Student: The target is a protein involved in ribonucleotide reduction, from Facklamia, and the sequence we have may be only one domain of it. The binder is a nanobody. Residue numbers simply count along each chain.

Target sequence: MLAIVFISLTGQTRRFVEKLSADQQLEIDDRNCDVTMKQPFLLIVPTYQEIVRELVDDFLAVEGNLEKCRGIVGAGNLNFAQLFCFTAKDISRDYRIPLIHQIEFQGNETDVSYIKEVMRNG

Starting nanobody: QVQLQESGGGLVQAGGSLRLSCTASGRTLSSYRMGWFRQAPGKEREFVATVVGRRGHTDYADSVKGRFTISRDNAKNTVYLQMNSLKPEDTAVYYCAAGSPRELRTVEEAAYWGQGTQVTVSS

Computed backbone of the complex, before any changes:
């Protein structure tokens, strides 16, 4: 079962992650982005602030973490059109990590069911 | 669309120090892995040091570990290489490079290069 690593700026991403009821989860910020992961994980990130990308770059640079990151989930706002979830898209492109799903705000029940399935199968 | 400009090279005696700078224009360096490579006359261009992330996660070639320090100042869009305890074997053209945050240890992994700055270490 995959762990969940996430960033939350306004609380919406945290609310999505709470719905997943993951056995192992880590919210990263400036104080703990250097933690070494012991198991494979999904990375769930919001959009629209530079701190998000900065935290991810620091976290994935920790030895072992990049190879354990099995996918990225983006959280965004569809009103941004082609910029929807751009932070997750940029991370996926630059690190060659699969972008497995995109959610709006705190997600819906379909989003939760899909990510729970990915967590079990990963 | 990223242009890299090195500076700080020169002539120095063995045991001395130099600080190289690499300033980017066009785009910010914050999401790139930055590095230094060097090429001595008649040799292949070789990896020296790399840095990624705001916290400055670094790696070094074995031949420079403990003597060279790479660092980055994102506010100035600049990367530095502090070179201490220099040896004649460090004589080379030093190149700044930028690439994917995944890895930058080979010439093929670099997406952008500077023009190079000469470092000469005399006995």
């Amino acid at each position: 079962m995959l762990a969940i690593v996430f960033i939350s700026l306004t609380g919406q991403t945290r609310r999505f992650v709470e719905k997943l009821s993951a056995d192992q989860q880590l919210e990263i910020d400036d104080r703990n982005c250097d933690v070494t992961m012991k198991q494979p994980f999904l990375l769930i990130v919001p959009t629209y602030q530079e701190i998000v990308r900065e935290l991810v770059d620091d976290f994935l640079a920790v030895e072992g973490n990049l190879e354990k990151c099995r996918g990225i989930v983006g959280a965004g706002n569809l009103n941004f059109a082609q910029l929807f979830c751009f932070t997750a898209k940029d991370i996926s492109r630059d690190y060659r990590i699969p972008l497995i799903h995109q959610i709006e705000f705190q997600g819906n029940e379909t989003d939760v069911s899909y990510i729970k399935e990915v967590m079990r199968n990963g | 669309q990223v242009q890299l400009q090195e500076s700080g090279g020169g002539l120095v005696q063995a045991g001395g120090s130099l600080r190289l700078s690499c300033t980017a224009s066009g785009r910010t360096l914050s999401s790139y892995r930055m590095g230094w490579f060097r090429q001595a006359p008649g040799k292949e261009r070789e990896f020296v040091a790399t840095v990624v992330g705001r916290r400055g996660h670094t790696d070094y070639a074995d031949s420079v570990k403990g003597r060279f320090t790479i660092s980055r100042d994102n506010a100035k869009n600049t990367v530095y290489l502090q070179m201490n305890s220099l040896k004649p074997e460090d004589t080379a053209v030093y190149y700044c490079a930028a690439g994917s945050p995944r890895e930058l240890r080979t010439v093929e992994e670099a997406a952008y290069w500077g023009q190079g700055t000469q470092v000469t270490v005399s006995s």

Tutor: All structures and effects here are computed, the effects from scores of the modelled interface; none of it is measured by experiment. "The template" means the best design so far, which at first is the starting nanobody.

Student: What is the expected binding outcome of a mutant with three replacements: Gly53 to Val and Arg55 to Asn in the binder's second CDR loop, and Pro101 to Arg in its third?

Tutor: Probably diminished binding, by a large margin, so the template stays as it is. In the template, the binder's Arg55 side chain hydrogen-bonds to the backbone of the target's Asp30, its own backbone hydrogen-bonds to target Asp58, and it rests against Asp58 as well. Pro101 packs against target Asp94 and Tyr95, while Gly53 only grazes Asp57 and Asp58. In the mutant, the model no longer settles on a reliable placement, so no new contacts can be read. One plausible factor is that Asn55 gives up a positive charge facing acidic residues, but three replacements came together and none can be blamed alone.

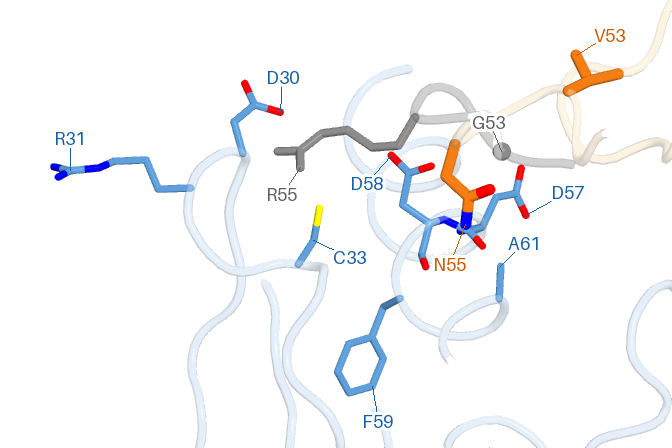
Close-up of Arg55 to Asn and Gly53 to Val, laid onto the earlier design's pose, with the old side chains in gray, the new ones in orange and target residues including Asp30, Asp57 and Asp58 in blue. Throughout, dashed lines are the polar contacts of just the one model drawn; a bond that most other predictions lack is treated as absent in the text.

Student: Which direction does the affinity for the target move with Gly56 to Arg in the second CDR loop plus Ser100 to Thr in the third?

Tutor: Downward, and far, according to the prediction; the template is kept. Gly56 has no steady contact with the target beforehand. The side chain of Ser100 hydrogen-bonds to the backbone of target Asp94. With both replacements, the modelled complex loses its dependable arrangement. Thr could still form a hydrogen bond, so the loss may have more to do with added bulk at one or both positions, though the pair can't be separated.

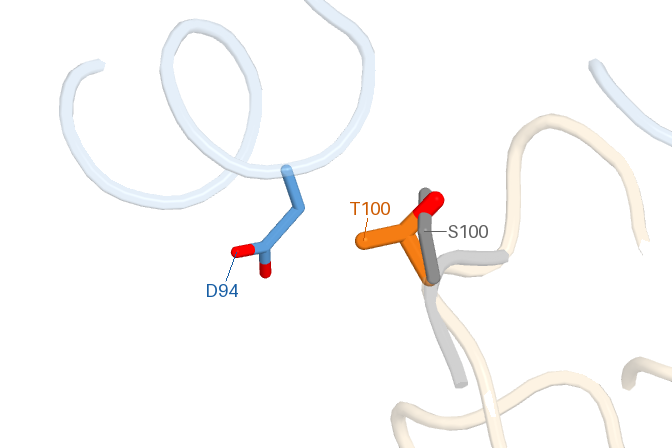
Close-up of Ser100 to Thr beside target Asp94.

Student: True or false: Ser31 to Gly in the first CDR loop, with Gly53 to Ala and Arg55 to Thr in the second, would boost the binder's affinity for the target?

Tutor: False; predicted affinity goes down, again by a lot, and the template doesn't change. Ser31 makes only light contact with target Arg53 and Asp57, and Gly53 is similarly marginal against Asp57 and Asp58. Arg55 has the most to lose: its hydrogen bonds to Asp30 and Asp58 and its packing on Asp58. The mutant yields no trustworthy pose. Thr55 is shorter and uncharged, which probably suits this acidic surface less well, but the result belongs to all three replacements.

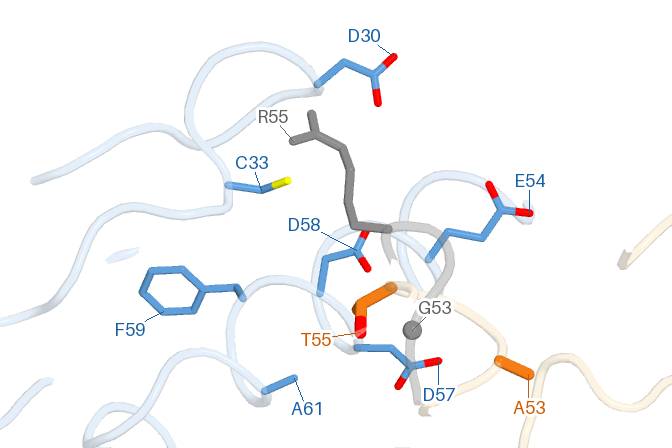
Close-up of Arg55 to Thr and Gly53 to Ala, laid onto the earlier design's pose, with target Asp30, Asp57 and Asp58 among the residues drawn.

Student: What is the expected binding outcome of Ser31 to Ala, this time as a single replacement?

Tutor: Probably much diminished binding, so Ser31 stays in the template. Yet the contacts hardly show why. Ser31 lightly touches target Arg53 and Asp57; Ala31 lightly touches Arg53 and Asp94. Ala does lose a polar hydroxyl group, but the template shows no hydrogen bond from it to the target. The size of the predicted drop is left unexplained.

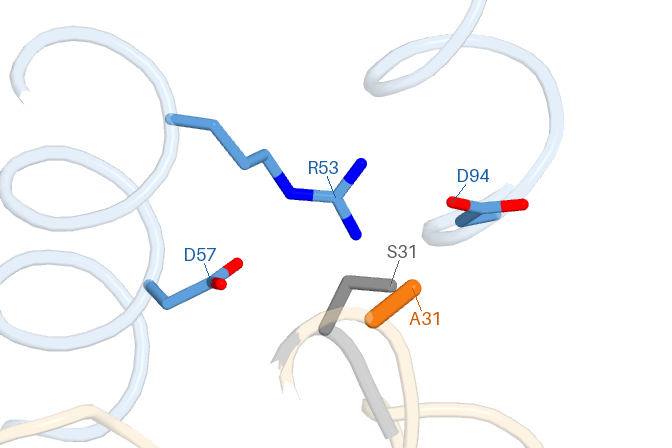
Close-up of Ser31 to Ala near target Arg53, Asp57 and Asp94.

Student: Which direction does the affinity for the target move with Arg102 to Tyr, in the third CDR loop?

Tutor: Sharply downward in the prediction, and the template keeps Arg102. That Arg packs against target Leu66, Tyr95 and Arg96, and its side chain hydrogen-bonds to the backbone of Tyr95. It also has a drawback: its positive charge lies close to that of target Arg96. Tyr removes the clash of charges, yet the model can't place the mutant with confidence. Perhaps the bulky aromatic ring fits poorly here; at any rate, removing the charge isn't enough by itself.

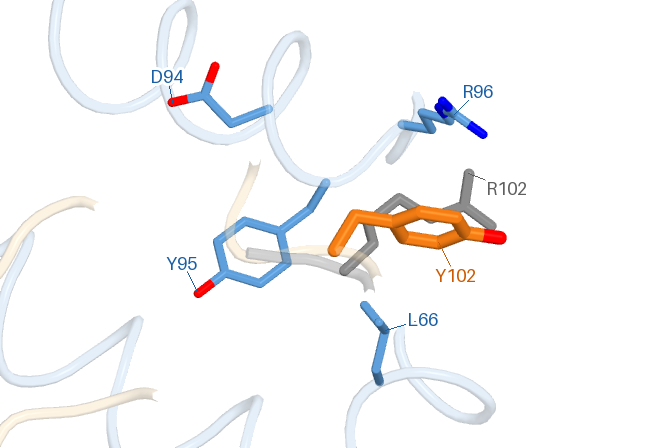
Close-up of Arg102 to Tyr, with target Leu66, Asp94, Tyr95 and Arg96.

Student: True or false: Gly53 to Phe alone, in the second CDR loop, would boost the binder's affinity for the target?

Tutor: False; the predicted affinity falls heavily, and Gly53 remains. Gly53 has no side chain beyond a hydrogen and just brushes target Asp57 and Asp58. With Phe53, the binding arrangement becomes uncertain. A likely reason is size: a large, greasy ring is introduced where the template has almost nothing, next to two acidic residues.

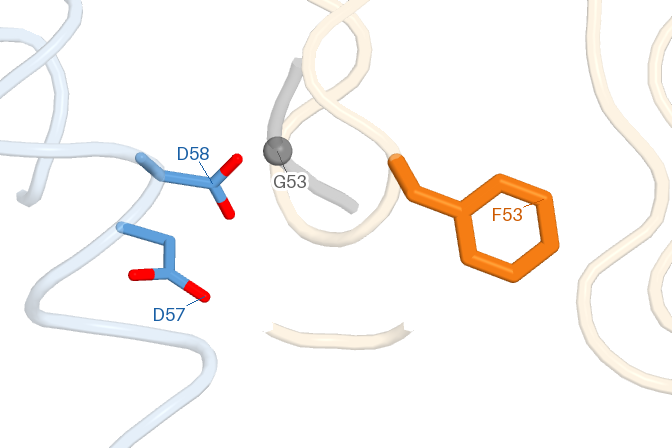
Close-up of Gly53 to Phe, laid onto the earlier design's pose, with target Asp57 and Asp58.

Student: What is the expected binding outcome of combining Gly53 to Phe and Arg55 to Lys with Arg102 to Tyr?

Tutor: Probably diminished binding, once more by a large margin; none of the three is carried forward. Phe53 and Tyr102 were each predicted to be very harmful alone, and together with Lys55 they again leave no pose to rely on. Lys55 would keep the positive charge of Arg55, but whether it could replace Arg's contacts with target Asp30 and Asp58 can't be judged in this company.

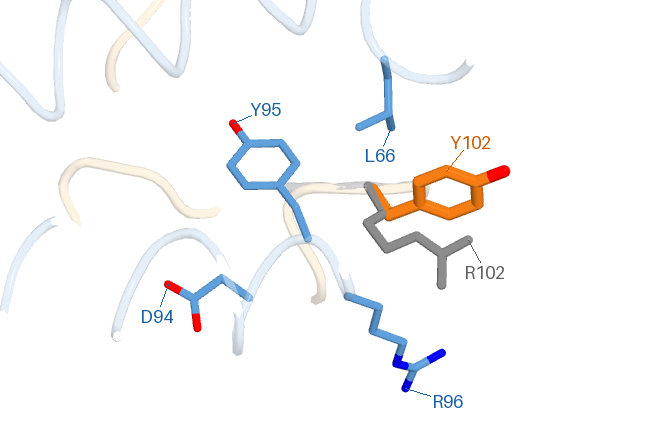
Close-up of Arg102 to Tyr from the triple mutant, laid onto the earlier design's pose, with target Leu66, Asp94, Tyr95 and Arg96.

Student: Which direction does the affinity for the target move with Arg102 to Ile?

Tutor: Upward in the prediction, a plain gain, and Ile102 enters the template. Ile still packs against target Leu66, Tyr95 and Arg96. It gives up Arg102's hydrogen bond to the backbone of Tyr95, but it also removes the positive charge beside Arg96. The gain probably reflects an uncharged, greasy side chain that keeps the packing without the repulsion. Tyr is uncharged too, so size or shape seems to matter as well.

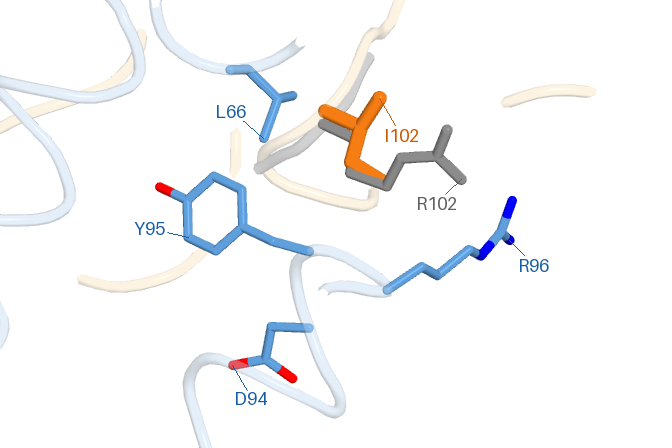
Close-up of Arg102 to Ile, with target Leu66, Asp94, Tyr95 and Arg96.

Student: True or false: Arg54 to Phe, in the second CDR loop, would boost the binder's affinity for the target?

Tutor: False; predicted affinity stays about level, so the template keeps Arg54. Arg54 forms salt bridges with target Asp30 and Glu54, and its backbone hydrogen-bonds to Asp58. Phe54 keeps the backbone bond and packs on Glu54, but has no charge to form salt bridges. Nearby, the hydrogen bond from the binder's His57 to the backbone of Asp58 also disappears. The new packing may roughly offset these losses.

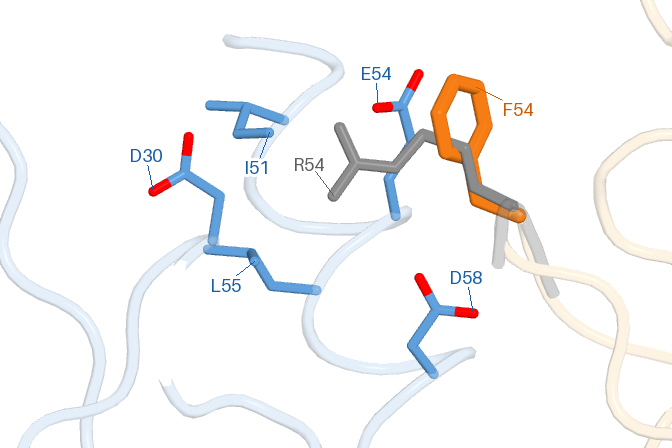
Close-up of Arg54 to Phe, with target Asp30, Glu54 and Asp58 among the residues drawn.

Student: What is the expected binding outcome of Gly53 to Leu together with Arg55 to His?

Tutor: Probably greatly diminished binding, and the template is unchanged. In the current template, Arg55 does even more than at the start: besides its hydrogen bonds with target Asp30 and Asp58, it forms a salt bridge with Asp34 and packs on Cys33 and Asp58. The mutant has no pose that can be trusted. His is smaller and less reliably charged than Arg, so it may not sustain that network, though Leu53 adds bulk at the same time and shares the result.

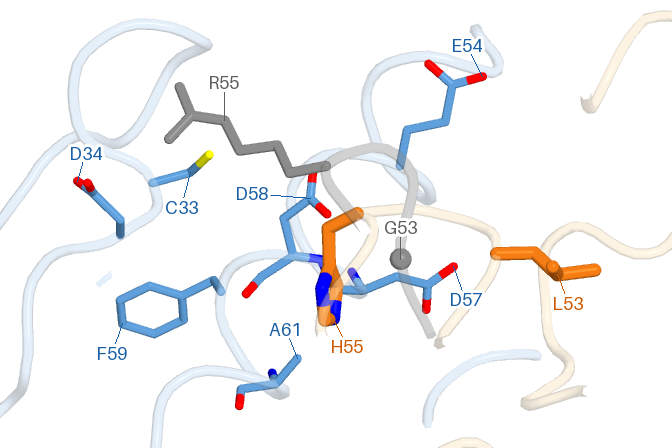
Close-up of Arg55 to His and Gly53 to Leu, laid onto the earlier design's pose, with target Cys33, Asp34, Asp57 and Asp58 among the residues drawn.

Student: Which direction does the affinity for the target move with Arg54 to Lys in the second CDR loop plus Glu103 to Arg in the third?

Tutor: Upward, a plain predicted improvement, and both replacements join the template. Lys54 keeps the salt bridge with target Glu54, now packs on it too, and retains the backbone hydrogen bond to Asp58; the salt bridge with Asp30 is gone. Position 103 has no steady target contact before or after. Lys probably suits position 54 because it preserves the positive charge facing an acid, but the contacts don't reveal how much of the gain, if any, comes from Arg103.

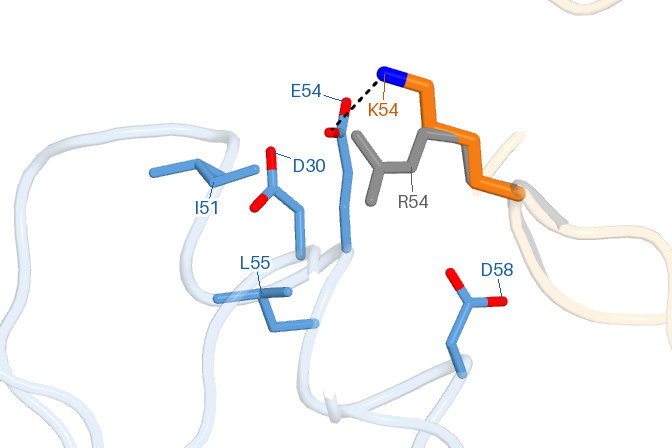
Close-up of Arg54 to Lys, with target Asp30, Glu54 and Asp58 among the residues drawn.

Student: True or false: Gly53 to Ser plus Ser100 to Arg would boost the binder's affinity for the target?

Tutor: False; a large fall in affinity is predicted, and neither is kept. Gly53 still only skims target Asp57 and Asp58, while Ser100's side chain hydrogen-bonds to the backbone of Asp94. The mutant's placement is unreliable. Arg100 is far larger than Ser, which may disturb a close fit, but Ser53 changes too, so the blame stays shared.

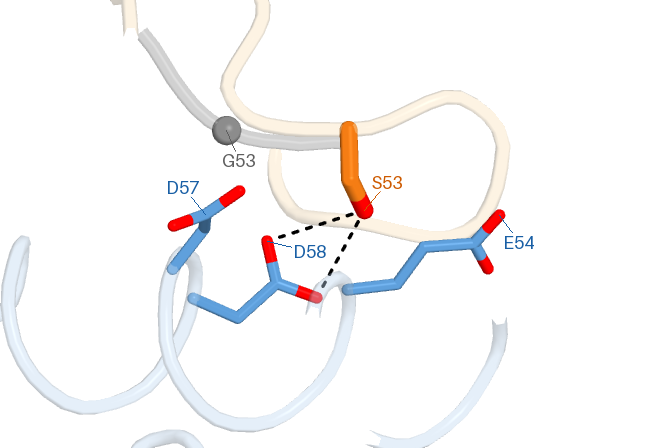
Close-up of Gly53 to Ser near target Glu54, Asp57 and Asp58.

Student: What is the expected binding outcome of Gly53 to Glu, Arg55 to Ile and Ile102 to Thr together?

Tutor: Probably diminished binding, very markedly, so the template holds. The modelled pose is lost, and with it any view of the new contacts. Charge offers a sensible partial reason: Glu53 would bring a negative charge towards target Asp57 and Asp58, while Ile55 would lose the positive charge that pairs with Asp34. Thr102 is also less greasy than the Ile that packs on Leu66, Tyr95 and Arg96. No single replacement can be singled out.

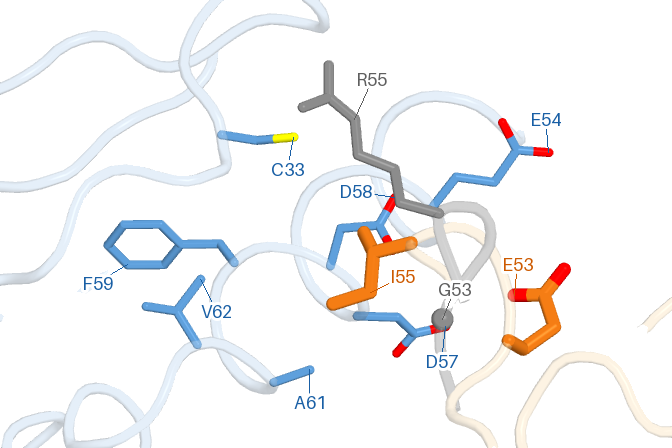
Close-up of Arg55 to Ile and Gly53 to Glu, laid onto the earlier design's pose, with target Cys33, Glu54, Asp57 and Asp58 among the residues drawn.

Student: Which direction does the affinity for the target move with His57 to Arg, in the second CDR loop?

Tutor: Steeply downward in the prediction, and His57 stays. Its side chain hydrogen-bonds to the backbone of target Asp58 and it packs against Ala61. With Arg57, the model can't commit to a pose. Extra positive charge might sound welcome near acids, so the likelier problem is Arg's greater length in a spot where His already fits.

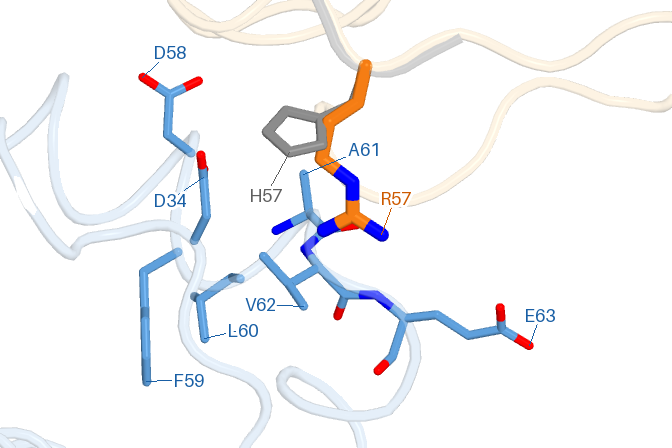
Close-up of His57 to Arg, laid onto the earlier design's pose, with target Asp58 and Ala61 among the residues drawn.

Student: True or false: Thr28 to Asn and Ser31 to Thr in the first CDR loop, with Ala111 to Asp in the third, would boost the binder's affinity for the target?

Tutor: True, predicted affinity goes up plainly, and all three replacements enter the template. The visible change is at position 31: Ser only lightly touches target Arg53 and Asp57, whereas Thr packs properly on Arg53. Thr's extra methyl group probably helps there. Asn28 and Asp111 make no steady target contact, so their share in the gain is unknown.

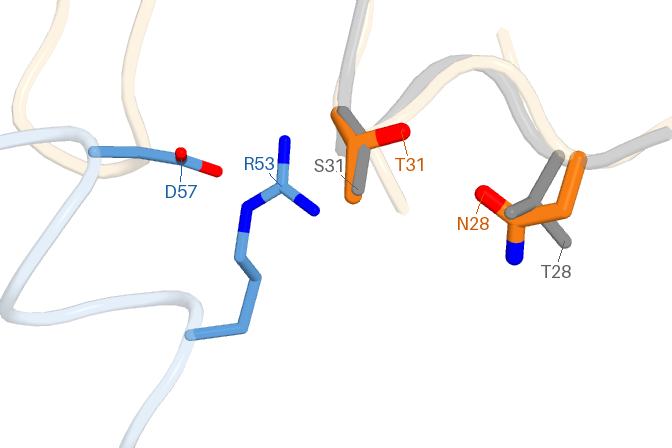
Close-up of Ser31 to Thr and Thr28 to Asn, with target Arg53 and Asp57.

Student: Which design is the overall best, then?

Tutor: The template as it now stands, with Asn28, Thr31, Lys54, Ile102, Arg103 and Asp111. It is predicted to bind far better than the starting nanobody, with a confidently modelled interface.

Final nanobody: QVQLQESGGGLVQAGGSLRLSCTASGRNLSTYRMGWFRQAPGKEREFVATVVGKRGHTDYADSVKGRFTISRDNAKNTVYLQMNSLKPEDTAVYYCAAGSPIRLRTVEEADYWGQGTQVTVSS

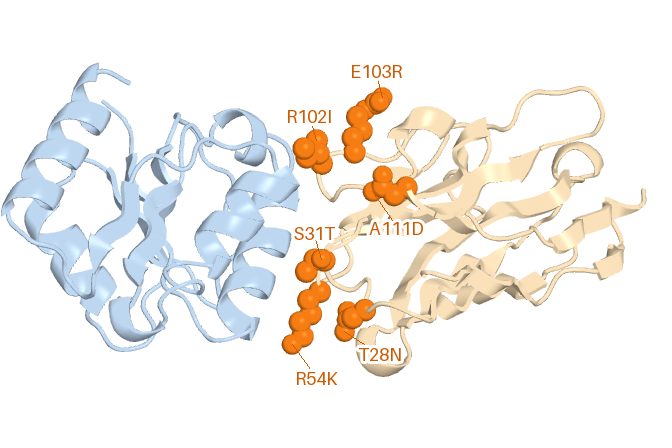
The whole final complex, with the target in pale blue, the binder in pale orange and the side chains that differ from the start as orange spheres.

Student: What does this target want from a binder?

Tutor: The predictions favor a second CDR loop that brings positive charge to the target's acidic patch. Arg55 is the hub, reaching target Asp30, Cys33, Asp34 and Asp58. Asn, Thr, Lys, His and Ile there all came with large predicted losses, but always alongside other replacements, so the case for Arg is strong rather than proven. At position 54, Lys paired with target Glu54 is favored, although Phe was predicted to be about as good as Arg. His57 should stay, since Arg there was predicted to be very harmful.

Position 53 seems to want Gly. Phe alone was predicted to be very damaging, and Val, Ala, Leu, Ser and Glu all appeared in mutants that fared badly. Gly56 is also best left alone, on thinner evidence.

In the third CDR loop, position 102 favors a greasy, uncharged, medium-sized side chain: Ile packs on target Leu66, Tyr95 and Arg96. Avoid Tyr, and avoid positive charge beside Arg96. Pro101, packed on Asp94 and Tyr95, and Ser100 look worth keeping, though their replacements were only tried in combination.

In the first CDR loop, Thr31 against target Arg53 looks favorable, with its credit shared, while Ala31 is predicted to be much worse for reasons the contacts don't show.